Variants of a minibinder against an HVO-2833 C-terminal domain-containing protein

The target is the HVO-2833 C-terminal domain-containing protein from Methanosarcina siciliae.

Target sequence: MLIWQRGPEFLFKAENLNTDFGSDLKNKIHPTAISVFPNYGLDVITDMNYYFFSKKSPCEEEFFIHTILIDPYSPIYNSYALALVPRLGSKKILKYAIYYDIEAHVRTLLEYLDKKETSSNFVLPWNEYQELLESLV

Starting binder sequence: GPDKRREKATVFAIVPNEESAIIVIIKTLGGVEDKYLDDDEIFIRVPITRNPVTGLVTVIIDIDVIVNERNRQ

Backbone model:
Amino acid sequence: MLIWQRGPEFLFKAENLNTDFGSDLKNKIHPTAISVFPNYGLDVITDMNYYFFSKKSPCEEEFFIHTILIDPYSPIYNSYALALVPRLGSKKILKYAIYYDIEAHVRTLLEYLDKKETSSNFVLPWNEYQELLESLV
Amino acid sequence: GPDKRREKATVFAIVPNEESAIIVIIKTLGGVEDKYLDDDEIFIRVPITRNPVTGLVTVIIDIDVIVNERNRQ
Repeated sequence: MLIWQRGPEFLFKAENLNTDFGSDLKNKIHPTAISVFPNYGLDVITDMNYYFFSKKSPCEEEFFIHTILIDPYSPIYNSYALALVPRLGSKKILKYAIYYDIEAHVRTLLEYLDKKETSSNFVLPWNEYQELLESLV
Repeated sequence: GPDKRREKATVFAIVPNEESAIIVIIKTLGGVEDKYLDDDEIFIRVPITRNPVTGLVTVIIDIDVIVNERNRQ
């Protein structure tokens, strides 16, 4: 399923990507979003694999952004993305939020992390978010 | 301007399912990325529709590129 697209770059999901691509195409298909979460010690259970098609491998801030793009109005996917934030080596999150045209959304999520509360319906109550975090480790 | 040229292409496919549609998109957009330089202006739309009677998926890839001839000498 196609999730997001701009120019020749796109984010998609597949249960099983079994096609044998040539090495040129295979080198442009990058795991991303919740599919890379095990590399960060986060255990998200899913039967879908998430990929970013691009000349460039996504950076870790893009793993955060791509997770939000799966469903920006889902408290669960926004919470998965937020769980990644303290594990990022680089903090250029807002640069990529601007690039993907979701700056206001990302600012709301970062404010939620700071204040531990929100009036938005696309984030969990703080106590439920803390419970979710405990389930991912 | 005189250093710019427009290229257009449309890829049309009817495939059995959405995963097959993604394969078409990968192959097409991989070709676009290999053909054009970073300073070319690439505009792509990818409408995908599913026929509710047959279940077949129609993929259209509309490609519109402004090629910068200045960098191709």

Every structure and outcome here is a computational prediction, and none has been measured in a laboratory.

The first candidate, L29F, ranks far better than the start and becomes the parent sequence. In the binder's first helix, Leu29 rests against target Pro8 and Phe10. Phenylalanine keeps both and also reaches target Gln5 and Phe53, suggesting that the larger ring fills this partly aromatic patch more completely. The gain comes even though binder Glu18 loses target Met1 and binder Glu33 loses its salt bridge to target Lys28.

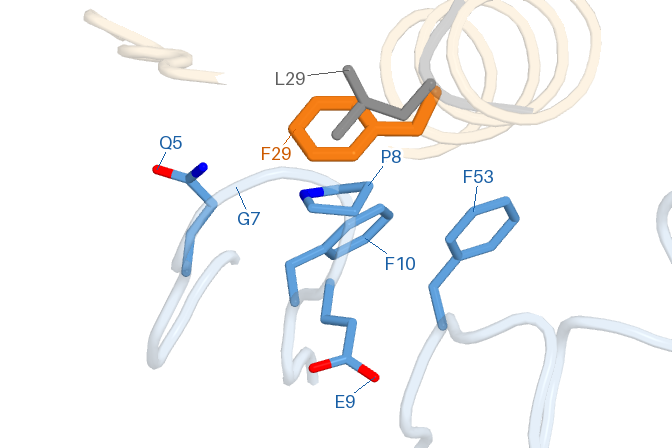
L29F, with the old side chain gray, the new one orange, and target residues including Pro8, Phe10 and Phe53 blue. The close-ups each come from a single predicted structure, whose polar contacts are dashed; some don't hold up in repeat predictions, and the text doesn't count them.

E19K/I42V ranks worse, so the parent sequence stays. On the helix, Lys19 hydrogen-bonds to the backbone of target Asn16, which glutamate only grazed. On the binder's second strand, the shorter Val42 gives up isoleucine's contact with target Pro8, a loss that may outweigh the new bond.

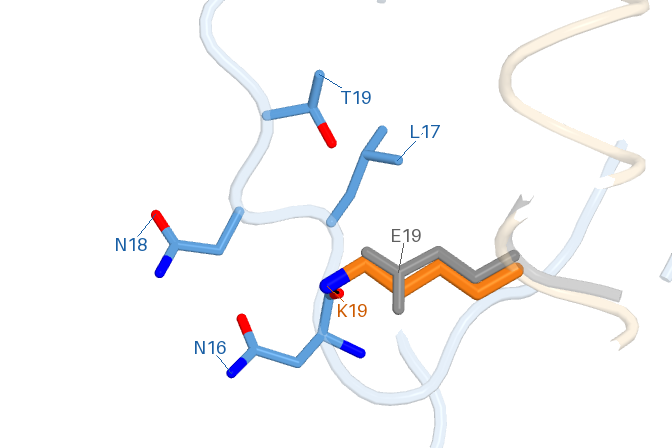
E19K beside target Asn16, Leu17 and Asn18.

I26L/G30Y is predicted to destabilize the complex greatly, and the binder cannot be placed reliably. Its Ile26 normally sits among target Phe10, Phe12, Phe21, Leu25, Ile29 and Phe53, with binder Gly30 one helical turn away. Either reshaping this hydrophobic contact or adding a ring beside it could spoil the fit.

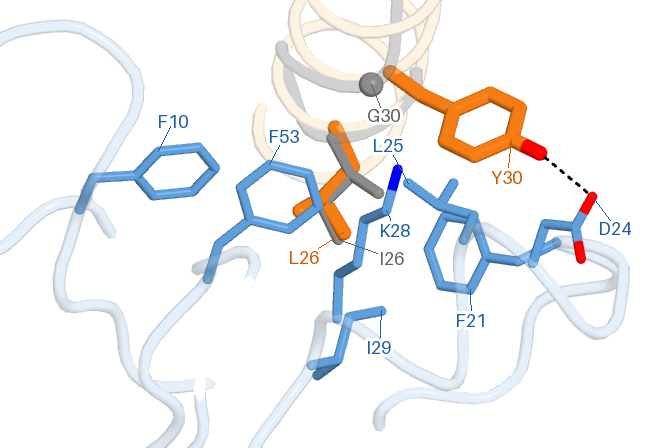
I26L/G30Y near target Phe21, Leu25, Lys28 and Phe53.

G30I alone ranks far worse. Isoleucine presses against target Leu25 and Phe53, which glycine scarcely reached, and contacts shift elsewhere: binder Ile23 loses target Thr19, and binder Glu33 replaces Asp34 in the salt bridge to target Lys28. A bulky side chain here probably nudges the helix out of position.

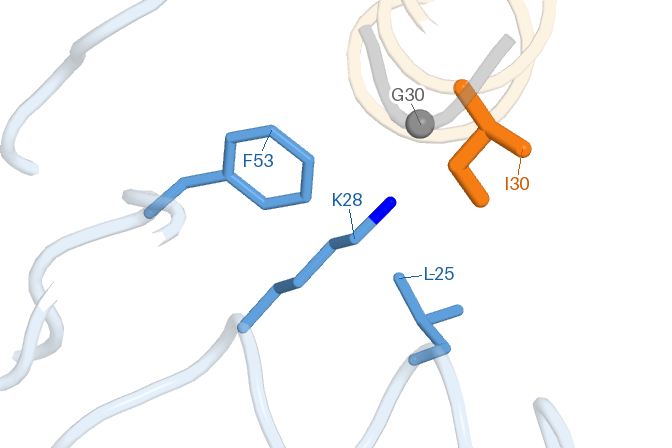
G30I facing target Leu25, Lys28 and Phe53.

With K27I/V46N, the candidate ranks far worse and has no dependable docking arrangement. In the parent sequence, helix residue Lys27 only brushes target Leu25, while loop residue Val46 lies against target Leu2. Polar asparagine may suit that leucine poorly, though the two mutations cannot be judged separately.

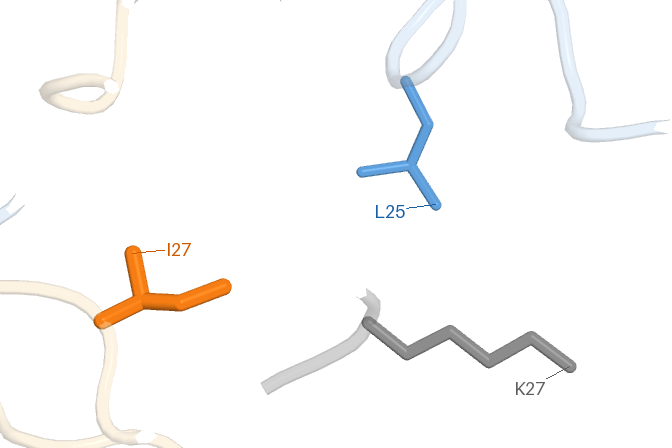
K27I near target Leu25, overlaid on the parent's pose.

E18V/E19L is predicted to destabilize the complex strongly. Both helix positions remain at the fringe, with 18 skimming target Met1 and 19 skimming target Asn16 and Leu17. The binder loses negative charge and gains no real packing, but the contacts do not explain so large a drop.

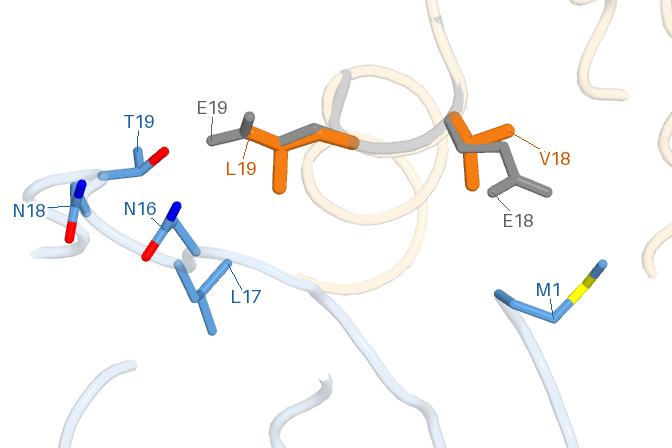
E18V/E19L near target Met1, Asn16 and Leu17.

K27Y/F29N ranks far worse, leaving the binder's placement uncertain. Its Lys27 had little contact to lose, whereas its Phe29 covered target Gln5, Pro8, Phe10 and Phe53. Exchanging that ring for a small polar amide is the likelier cause.

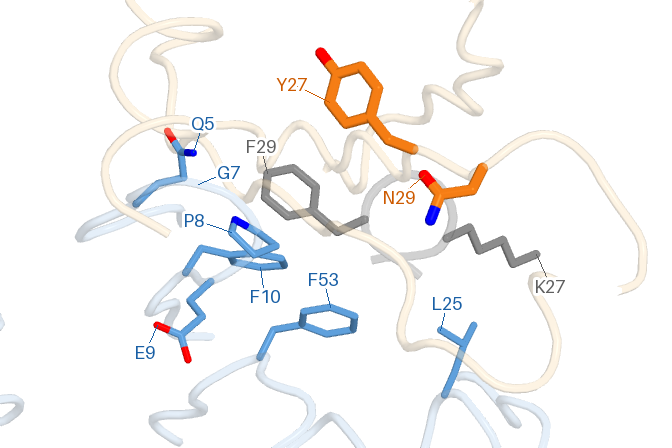
K27Y/F29N overlaid on the parent's pose, with target Pro8, Phe10, Leu25 and Phe53.

E33M/I44H ranks worse. On the helix, Met33 trades glutamate's salt bridge to target Lys55 for broader packing that includes target Glu9, Lys28 and Phe53. On the second strand, His44 bonds to the backbone of target Gly7 but lacks isoleucine's backbone hydrogen bond to target Gln5, and binder Phe29 also loses Gln5. The added contacts apparently do not repay these losses.

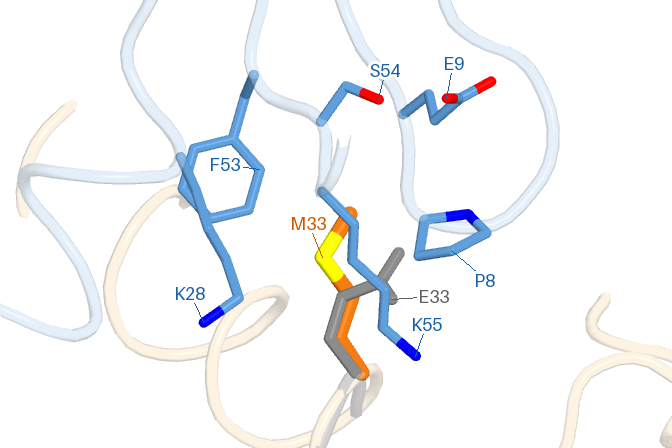
E33M among target Pro8, Lys28, Phe53 and Lys55.

F29N/E33V is predicted to destabilize the complex severely, and no trustworthy bound structure emerges. The binder loses both the Phe29 ring and the Glu33 salt bridge to target Lys55. Since both candidates containing Asn29 fare badly, suspicion falls on the missing ring.

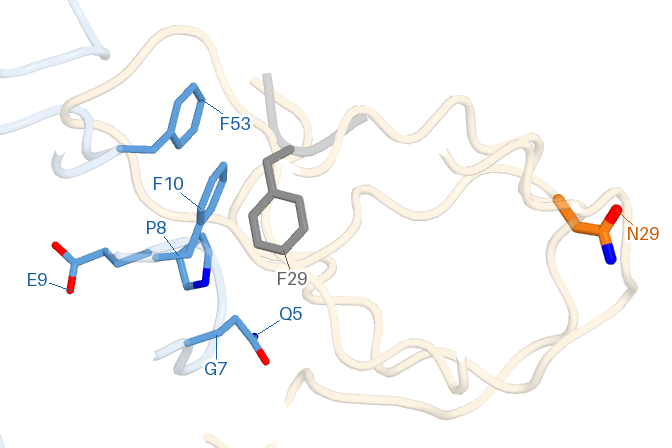
F29N overlaid on the parent's pose, near target Pro8, Phe10 and Phe53.

The single mutation I22F ranks far worse. Ile22, on the binder's helix, nestles against target Met1 and Phe12, and with phenylalanine there the binding geometry becomes unclear. Both side chains are hydrophobic, so the problem is probably size or shape.

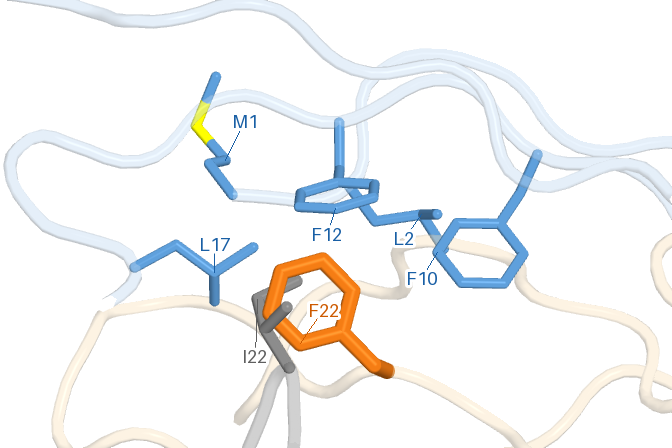
I22F overlaid on the parent's pose, near target Met1, Leu2 and Phe12.

I23T/I25L is predicted to stabilize the complex, and both helix mutations join the parent sequence. Thr23 keeps isoleucine's contact with target Phe21 and turns simple packing against target Thr19 into a hydrogen bond, as suits a side chain with both a methyl and a hydroxyl. Leu25 retains target Phe10 and adds target Leu2, although binder Ile26 loses Phe10. Either mutation could account for the gain.

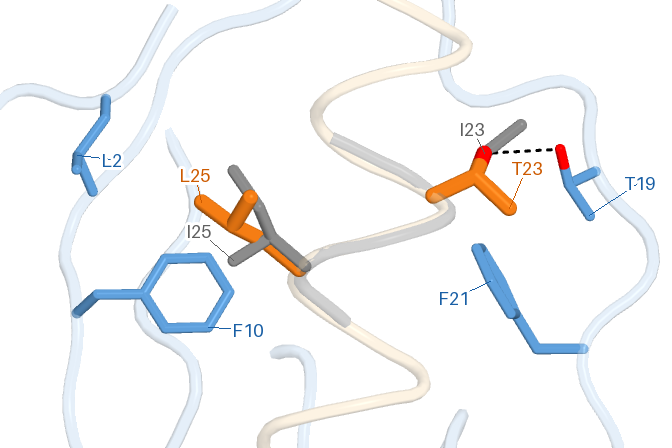
I23T/I25L with target Leu2, Phe10, Thr19 and Phe21.

I22K/L25Y ranks far worse than this new parent sequence and cannot be docked with confidence. Lys22 brings a charge to the position facing nonpolar target Met1 and Phe12, while Tyr25 needs more room than leucine did beside target Leu2 and Phe10. Both are plausible penalties.

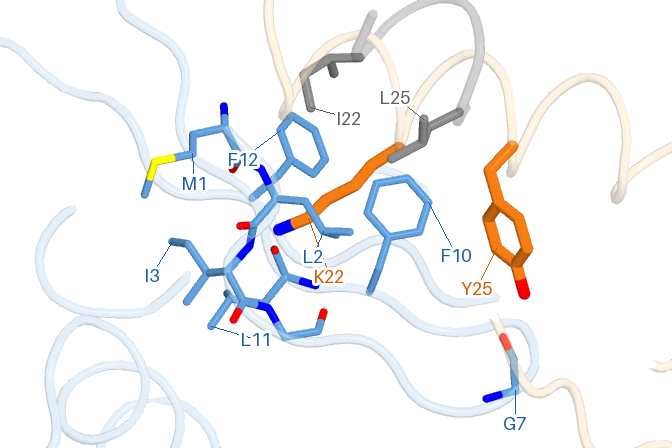
I22K/L25Y overlaid on the parent's pose, with target Met1, Leu2, Phe10 and Phe12.

For E18V/I26W, the prediction is a strongly destabilized complex with no well-defined arrangement. Binder Glu18 is peripheral, but binder Ile26 is surrounded by target Phe12, Phe21, Leu25, Ile29 and Phe53. Tryptophan may overfill that site, although E18V has already appeared in a poor candidate and could contribute.

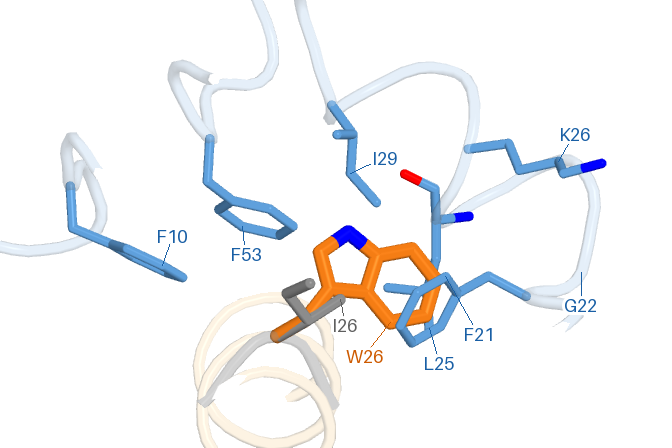
I26W overlaid on the parent's pose, among target Phe21, Leu25, Ile29 and Phe53.

I22W/L25V ranks far worse, again without a credible bound position. Tryptophan adds bulk where binder Ile22 met target Met1 and Phe12, and valine shortens the side chain that reached target Leu2 and Phe10. Together with the phenylalanine and lysine variants, this suggests that position 22 prefers a compact nonpolar residue.

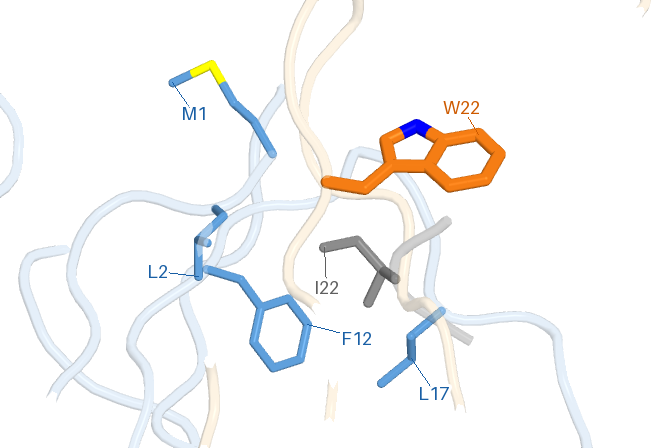
I22W overlaid on the parent's pose, beside target Met1, Phe12 and Leu17.

K27I/F29Y is predicted to destabilize the complex markedly. Ile27, like the lysine it replaces, makes only glancing contact. Tyr29 stays against target Pro8, Phe10 and Phe53 and hydrogen-bonds to target Gln5, so the contacts offer no clear explanation. One possibility is that removing the hydroxyl from water costs more than its bond returns.

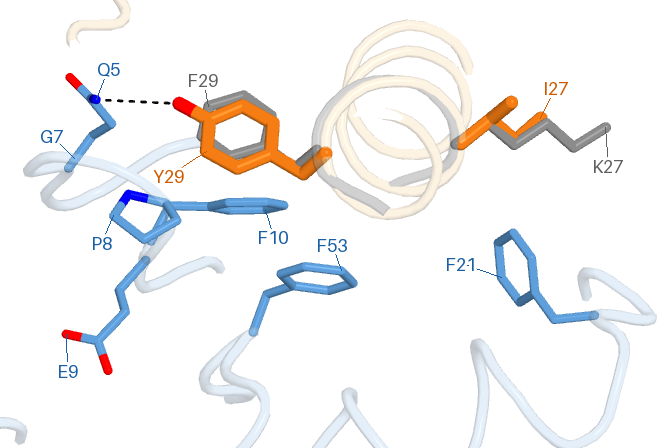
K27I/F29Y with target Gln5, Phe10, Phe21 and Phe53.

F29Y/V46I also ranks far worse. Tyr29 again bonds to target Gln5, while loop residue 46 moves from target Leu2 to Gln5. The helix gains some contacts, but binder Ile44 loses target Gly7 and binder Ile48 loses target Leu2. Tyrosine is the shared suspect in this candidate and the previous one, though neither isolates it.

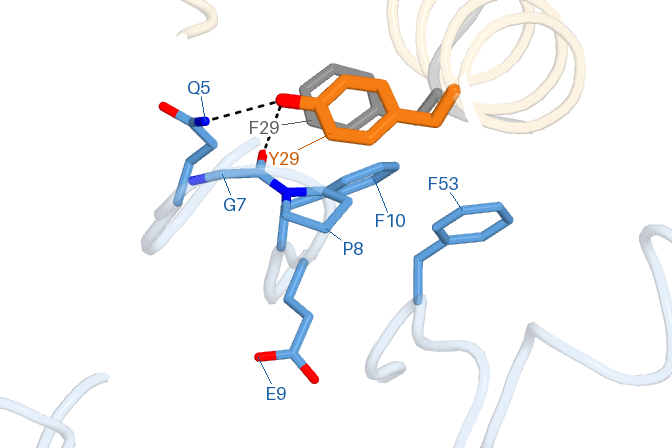
F29Y beside target Gln5, Pro8, Phe10 and Phe53.

K27Y/E33V ranks better and becomes the parent sequence. Tyr27 lies across target Phe21 and Leu25, a hydrophobic surface that lysine hardly used. Val33 gives up glutamate's contact with target Pro8 and leans on target Lys28 and Lys55, presumably along their hydrocarbon stems, while binder Val46 gains target Gln5. Each mutation fared badly earlier alongside F29N, which further implicates the asparagine and shows how a pair can obscure an acceptable change.

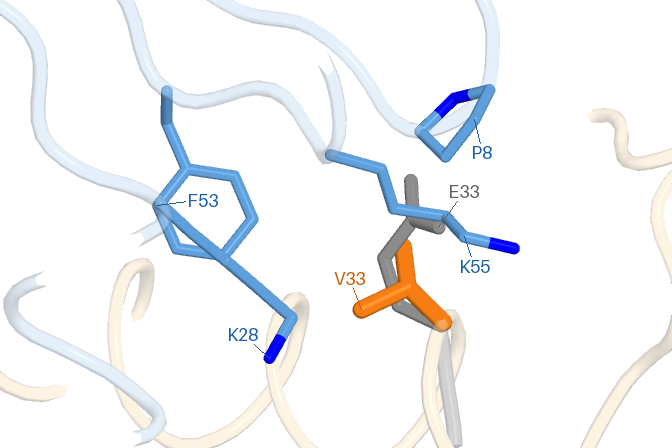
E33V with target Pro8, Lys28, Phe53 and Lys55.

I44Y is predicted to destabilize the complex greatly. Tyrosine spreads along target Gln5 through Pro8 and bonds to the backbone of target Arg6 and Gly7, but isoleucine's backbone bond to Gln5 disappears, as it did with histidine. Binder Thr23, Phe29 and Val46 also lose their links to target Thr19, Gln5 and Leu2, respectively. A ring here seems to unsettle the wider interface.

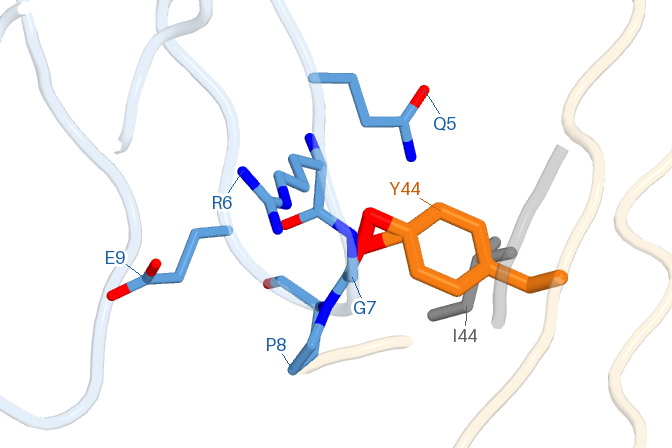
I44Y along target Gln5, Arg6, Gly7 and Pro8.

I26H/F29Y ranks far worse, and the binder's position is unresolved. Histidine puts a polar ring where binder Ile26 met the hydrophobic cluster around target Phe21 and Ile29, and tyrosine adds a hydroxyl to the ring facing target Pro8 and Phe10. Either could be responsible.

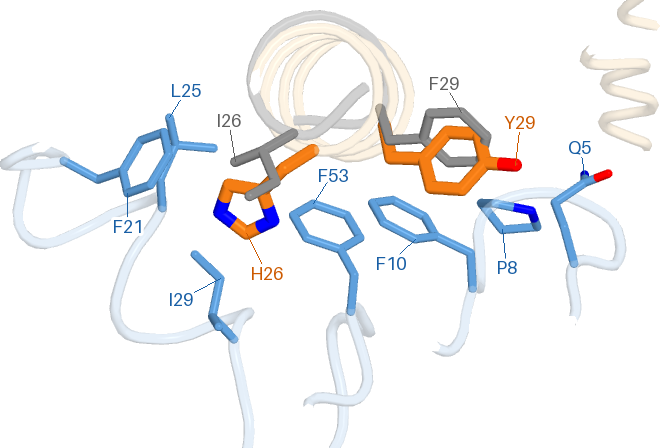
I26H/F29Y overlaid on the parent's pose, with target Pro8, Phe10, Phe21 and Phe53.

The best design overall carries I23T/I25L/K27Y/L29F/E33V. It ranks far better than the start, and its interface is predicted with confidence.

Final binder sequence: GPDKRREKATVFAIVPNEESAITVLIYTFGGVVDKYLDDDEIFIRVPITRNPVTGLVTVIIDIDVIVNERNRQ

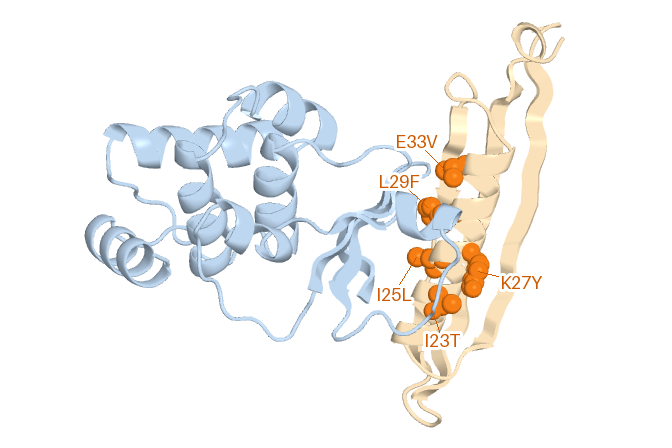
The final complex, with the target pale blue, the binder pale orange and side chains that differ from the start as orange spheres.

Against this target, the predictions favor a helix with a closely fitted hydrophobic face. Binder Ile22 meets target Met1, Leu2 and Phe12, binder Ile26 occupies the cluster around target Phe21, Leu25 and Phe53, and binder Phe29 covers target Pro8 and Phe10. Around this core they favor leucine at 25, a small hydrogen-bonding threonine at 23, tyrosine at 27 and valine at 33, although these were tested only in pairs.

Beyond that face, the favored design keeps salt bridges from binder Asp34 and Asp38 to target Lys28 and Lys55, respectively, and the backbone hydrogen bond from binder Ile44 to target Gln5. Aliphatic residues complete the site, with binder Ile42 against target Pro8, and binder Val46 and Ile48 against target Leu2.

The predictions argue most directly against rings at binder positions 22 and 44 and a bulky replacement for Gly30. Paired mutations also caution against replacing Ile26, putting asparagine or tyrosine at 29, or making both 18 and 19 hydrophobic. Extra contacts alone are a poor guide, since several candidates gain packing or hydrogen bonds and still rank worse.